User: Which surface does the binder cover on this target, a bacterial cupin type-1 domain-containing protein?

Target sequence: MKKEIQDIAPGLIGGVDVQMPGAAQVYRENWFEWRATTLRAGMKQSTLAGGVLNIWKHTPVFAELEYHEDCEMFYFVQGTAIMPFADIKDGKIDMDSVQLVRVPAGTQIVIQPGKAHFVAVAQDDTPVTIIVASPVMDAPRLSPAEPLEGILEI

Starting 88-residue minibinder: MKMRQVVQNYENASLSDEFKKEAFREMLDALKEALAGIKFSEEQLRELKDFIPLLVSVMMGIVKKRKKAGEPPNIKVIFWQFDPDDEQ

Reply: The site is a group of target strands, including the stretches from Thr47 to Asn54 and Glu72 to Tyr75, together with surrounding loops. The starting design has no reliably predicted position on the target. All structures and outcomes here are computed, and none is confirmed by experiment.

User: Call the best design so far the reference. In the first round, do F82L and Q88H make it a weaker binder?

Reply: No, predicted binding is about unchanged. Both mutations lie in the binder's tail loop, and neither design docks convincingly, so there are no contacts to compare. The start remains the reference.

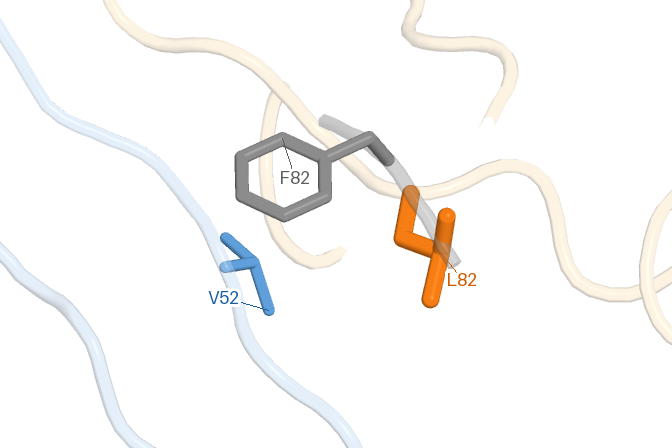
F82L near target Val52, with the old side chain gray, the new one orange and target residues blue. These views use one predicted model apiece and draw its polar contacts as dashes; some don't hold up in repeat predictions, and the text doesn't count them.

User: Do K65E and E87V favour or disfavour binding?

Reply: They do neither, by prediction. One reverses a charge on the binder's second helix and the other removes a charge from its tail. Neither new residue holds a consistent contact with the target, and both are dropped.

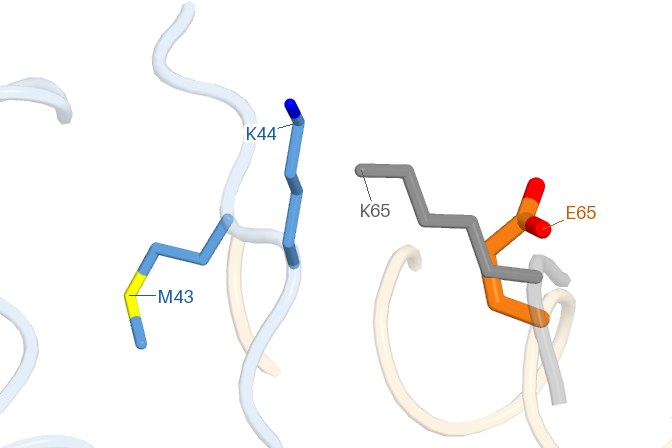
K65E with target Met43 and Lys44.

User: What is the expected outcome of L55P with F79L?

Reply: Probably diminished binding. Proline may disrupt the binder's second helix, while leucine takes an aromatic ring from its second strand. Without a dependable pose for either design, the cause stays open, and the reference stands.

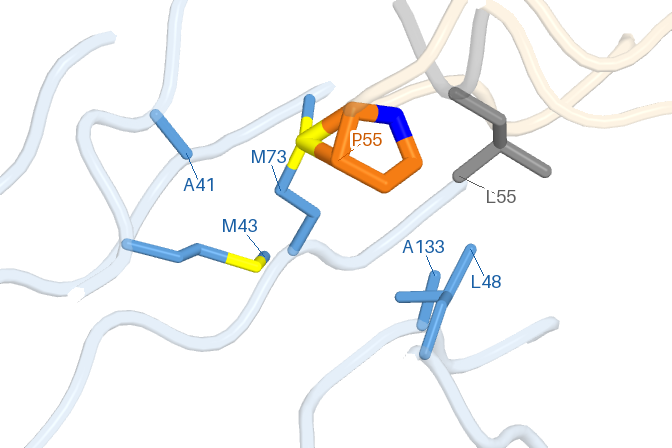
L55P with target Leu48, Met73 and Ala133.

User: How do K49W and K65L change affinity?

Reply: They probably lower it. Two lysines on the binder's second helix become hydrophobic, yet the model still finds no settled placement. Contacts cannot explain the loss, and the pair is discarded.

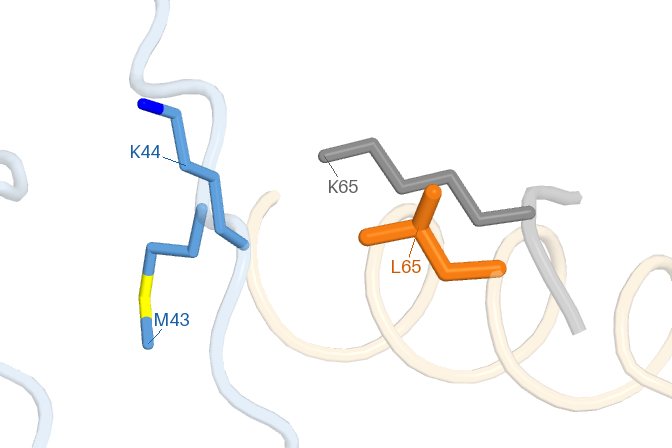
K65L with target Met43 and Lys44.

User: Does the I38K and L54A variant bind more tightly or more loosely than the reference?

Reply: More loosely, the model predicts. The binder gives up hydrophobic side chains in a loop and in its second helix. That could cost packing, but the pose is too uncertain to say where. Neither mutation is kept.

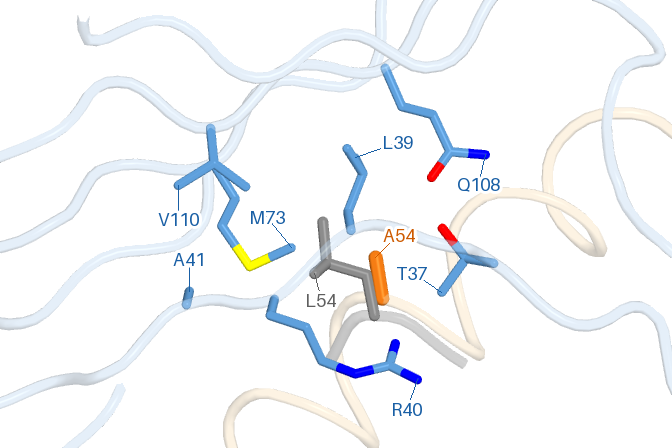
L54A with target Thr37, Leu39, Met73 and Val110.

User: Do K21L and Q44D weaken binding?

Reply: Yes, it is predicted to be weaker. The binder's first helix loses a positive charge and its second gains a negative one. No reliable contacts exist to account for the result, so the start is still the reference.

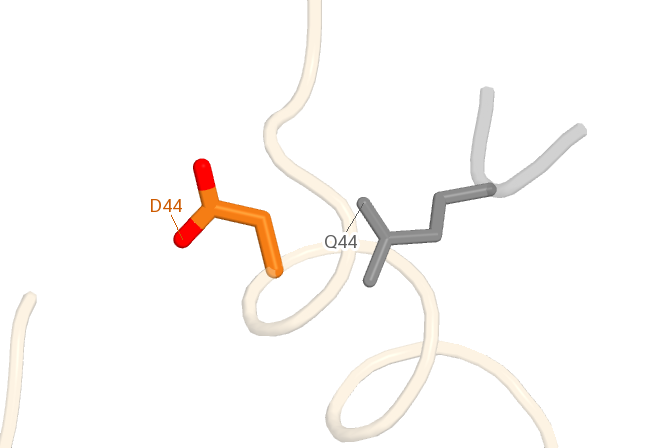
Q44D, with the old binder laid onto the new pose and no target residue close enough to draw.

User: Do M27I, E47D and S57G together favour or disfavour binding?

Reply: They favour it in the prediction, and this becomes the reference. A defined pose appears, in which Asp47 on the binder's second helix rests against target Tyr75 and makes a backbone hydrogen bond to target Gln108. Binder Ile27 and Gly57 have no consistent target contact. The shorter acid may let the helix sit closer, but the other two could act through the fold, so the credit is shared.

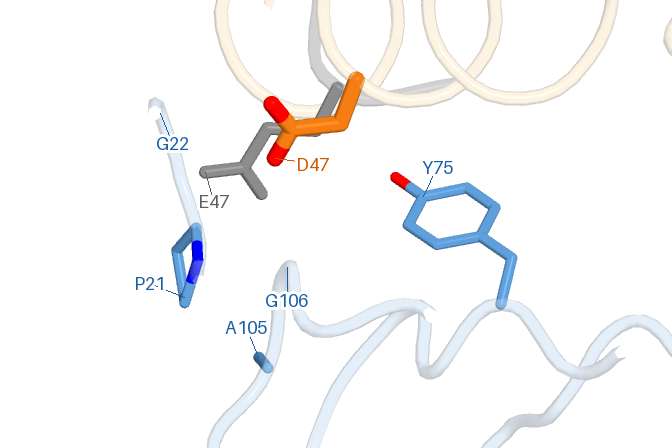
E47D with target Tyr75, Ala105 and Gly106.

User: What should I expect from L35A with W80K?

Reply: Probably improved binding, and both are carried forward. On the binder's first helix, Leu35 packs against target Val52 and Ile131, whereas alanine only grazes Val52. On its second strand, Lys80 gives up tryptophan's packing on target Gly50 but keeps the backbone hydrogen bond there and adds one to Val52. Binder Gln44 also comes to lie against target Val77. Less bulk may allow the binder and target strands to pair further along their length.

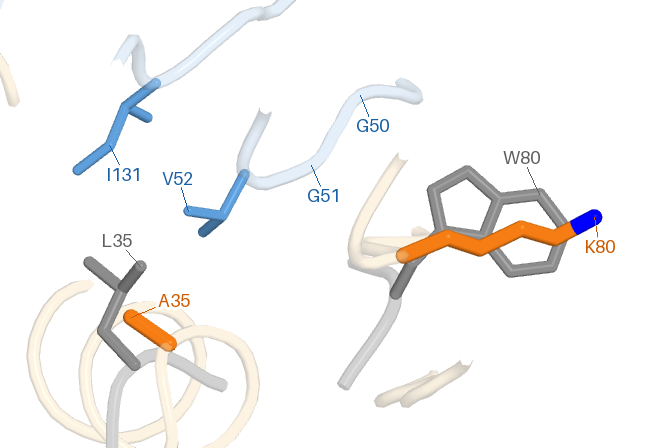
W80K and L35A with target Gly50, Gly51, Val52 and Ile131.

User: How is affinity affected by L55E and K80M?

Reply: It probably falls sharply, and the variant is dropped. The model no longer places the binder with confidence. In the reference, binder Leu55 lies against target Met73 and Ala133, a nonpolar spot where burying a charge should be costly. Methionine could in principle keep the backbone bonds of binder Lys80, so glutamate is the likelier cause, though it is not tested alone.

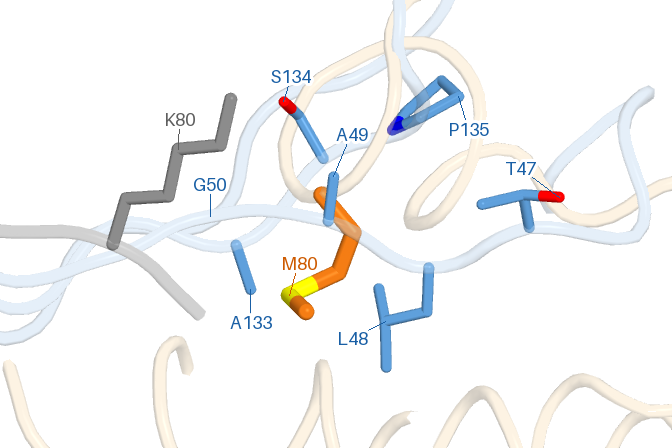
K80M laid onto the earlier design's pose, with target Leu48, Ala49 and Gly50.

User: Is binding tighter or looser with F51Q, K76H and Q81H?

Reply: Far looser by prediction, again without a trustworthy pose, so the reference stays. Phe51 on the binder's second helix nestles among target Met73, Phe74, Tyr75, Gln108 and Ile131, and polar glutamine would be a poor substitute for that ring. The binder's strand changes too, where Lys76 bonds backbone to backbone with target Leu48 and Gln81 packs against target Val52. Any of the three may contribute.

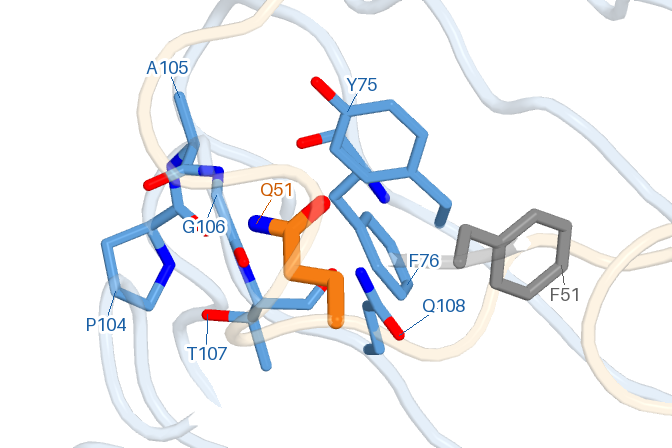
F51Q laid onto the earlier design's pose, with target Tyr75, Phe76 and Gln108.

User: Do L48I and K76Q make this a weaker binder?

Reply: Yes, weaker in the model, and they are not kept. Binder Ile48 retains leucine's contact with target Tyr75 and adds Ile131. Binder Gln76 keeps the backbone bond to target Leu48, adds one to Ser46 and touches Thr47. However, backbone hydrogen bonds from binder Gln44 to target Tyr75 and from binder Asp47 to target Gln108 disappear, with Asp47 bonding to Tyr75 instead. Branched isoleucine may unsettle the helix, but the contacts give no clear explanation.

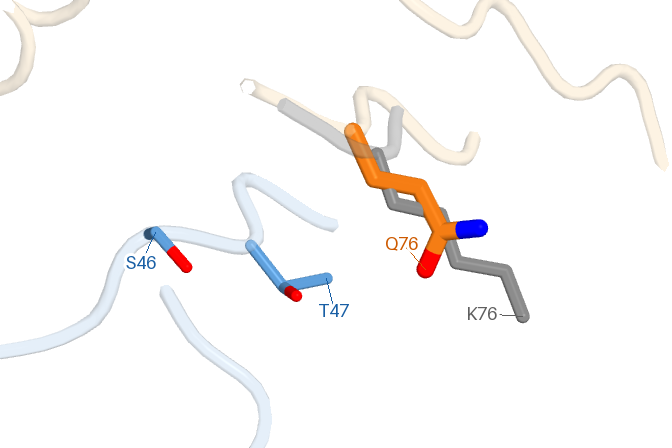
K76Q with target Ser46 and Thr47.

User: Are R66M and K80R favourable or unfavourable?

Reply: Neither, as computed, so the reference is unchanged. Binder residue 66 only brushes target Ser46 in either form, and binder Arg80 keeps the backbone bonds to target Gly50 and Val52. Elsewhere, binder Ile62 gains a contact with target Met43 while binder Ile78 loses one with target Ala49. This fits position 80 working mainly through its backbone.

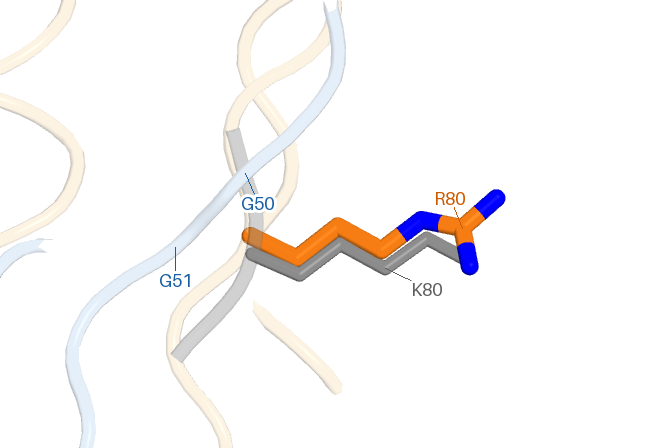
K80R with target Gly50 and Gly51.

User: What outcome is expected for G37D with Q88H?

Reply: Probably improved binding, making this the new reference. Both positions are in binder loops, and neither holds a steady target contact before or after, so contacts do not explain the gain. Q88H also appears in the neutral first round, but with a different partner and no settled pose, which leaves its share unknown.

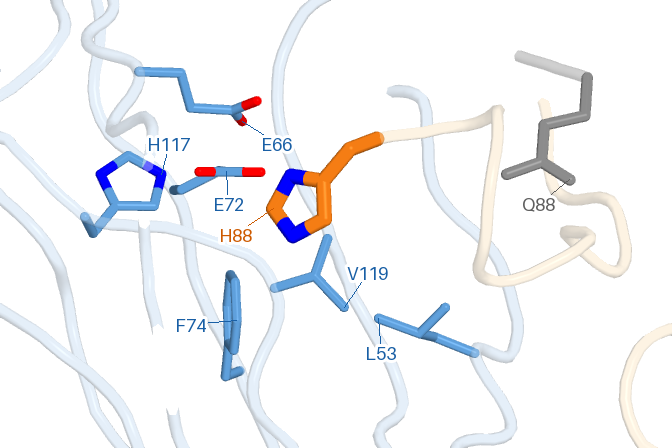
Q88H, with the old binder laid onto the new pose, near target Leu53, Glu66 and Glu72.

User: What do A34L and F82L do to affinity?

Reply: They probably raise it greatly, and both are kept. Binder Leu82 preserves phenylalanine's packing on target Gly50 and Gly51 and its backbone bond to Val52, and now also packs against Val52, Leu53 and Val132. Binder Leu34 only skims Val52, as alanine does, but its neighbour Ala35 settles against that residue. Binder Leu54 and Pro84 lose contact with target Ala41 and Asn54, respectively.

Leucine may fit this hydrophobic patch better than a flat ring, although A34L could also help. The first round shows no gain with F82L, perhaps because any benefit needs a binder that already docks.

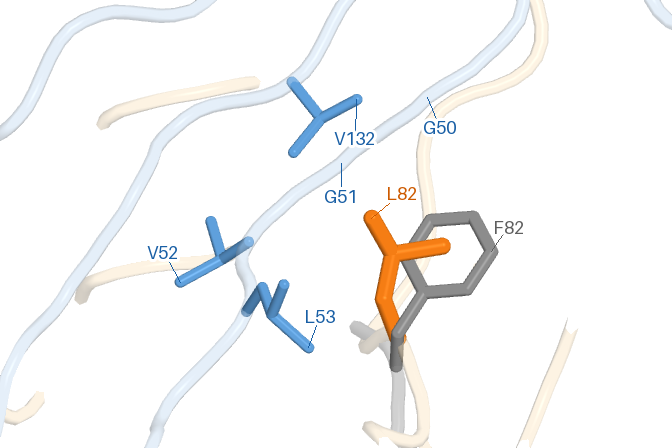
F82L with target Gly50, Gly51, Val52, Leu53 and Val132.

User: Does the L48Y and H88W variant hold the target more tightly or more loosely?

Reply: Much more loosely, the model predicts, so it is discarded. Binder Tyr48 still packs against target Tyr75, adding a backbone bond to it and a contact with Ile131. Binder Trp88 trades histidine's backbone bond to target His68 for packing on Gly50 and Val132. Other contacts shift, with binder Leu31 and Ala35 leaving target Ile131 and Val52, and binder Ile38 moving from target Thr129 to Val52. The larger rings may displace the first helix.

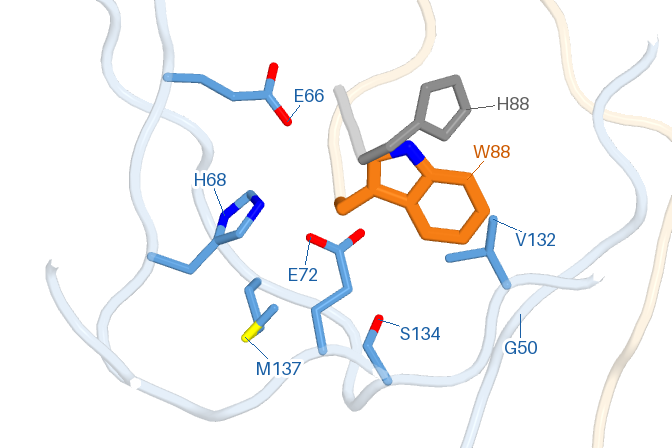
H88W with target Gly50, His68 and Val132.

User: Is the binder weaker with L55F and Q81M?

Reply: Yes, it is predicted to be far weaker, and the reference stands. Binder Phe55 reaches beyond leucine's contact with target Ala133 to Leu48 and Met73. Binder Met81 packs against target Val52, where glutamine only brushes Val52 and Asn54. Despite these and other new contacts, binder Val58 leaves target Met73 and binder Ile78 leaves target Thr47. The ring may wedge the helix out of place, though methionine's role is not separated.

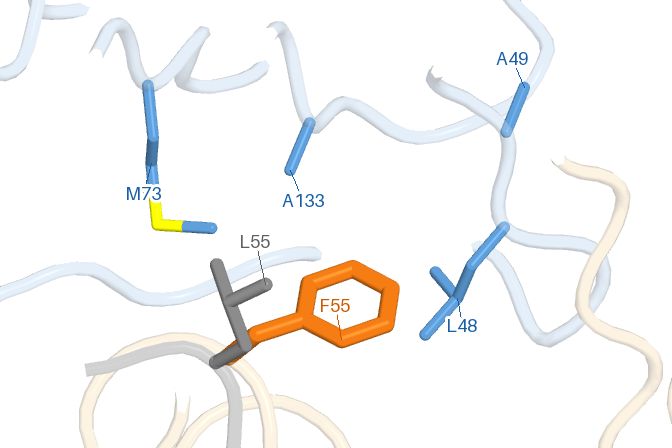
L55F with target Leu48, Ala49, Met73 and Ala133.

User: Which design is best overall, and what does this target want?

Reply: The best carries M27I, A34L, L35A, G37D, E47D, S57G, W80K, F82L and Q88H. It has a confidently modelled interface and is predicted to bind far better than the start.

Final sequence: MKMRQVVQNYENASLSDEFKKEAFREILDALKELAADIKFSEEQLRDLKDFIPLLVGVMMGIVKKRKKAGEPPNIKVIFKQLDPDDEH

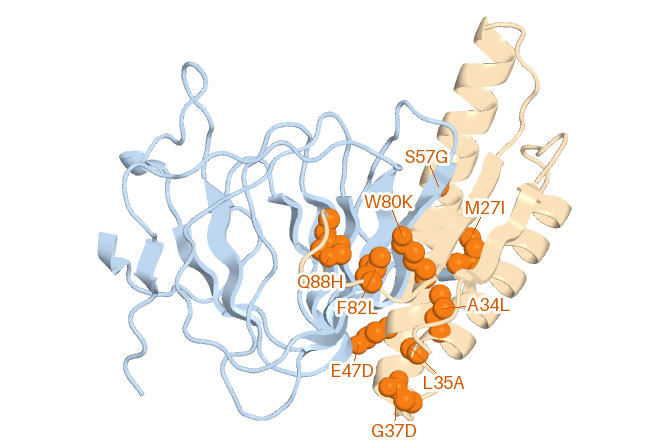
The whole final complex, with the target pale blue, the binder pale orange and side chains that differ from the start as orange spheres.

The predictions favour a binder strand whose residues 76, 78, 80 and 82 pair through their backbones with the target from Ser46 to Val52. Lysine or arginine suits position 80, Phe79 covers target Leu48 to Gly51, and leucine at 82 reaches target Leu53 and Val132.

They also favour a helix with a well-fitted hydrophobic face: binder Phe51 among target Met73, Tyr75 and Ile131, Leu48 on Tyr75, Leu54 near Leu39 and Val110, Leu55 on Ala133, and Val58 by Met43. Polar binder residues line the rim, with Gln44 bonding to target Tyr75 and Val77, Asp47 bonding to Gln108, and Asp50 forming a salt bridge with Arg35. On the first helix, a small Ala35 sits against target Val52.

Since mutations always come in groups, the cautions are inferences. The predictions argue against a polar residue at binder position 51, proline or a charge at 55, isoleucine at 48, and large rings at 48, 55 or 88. Extra contacts appear to help only when the helices and paired strand stay seated.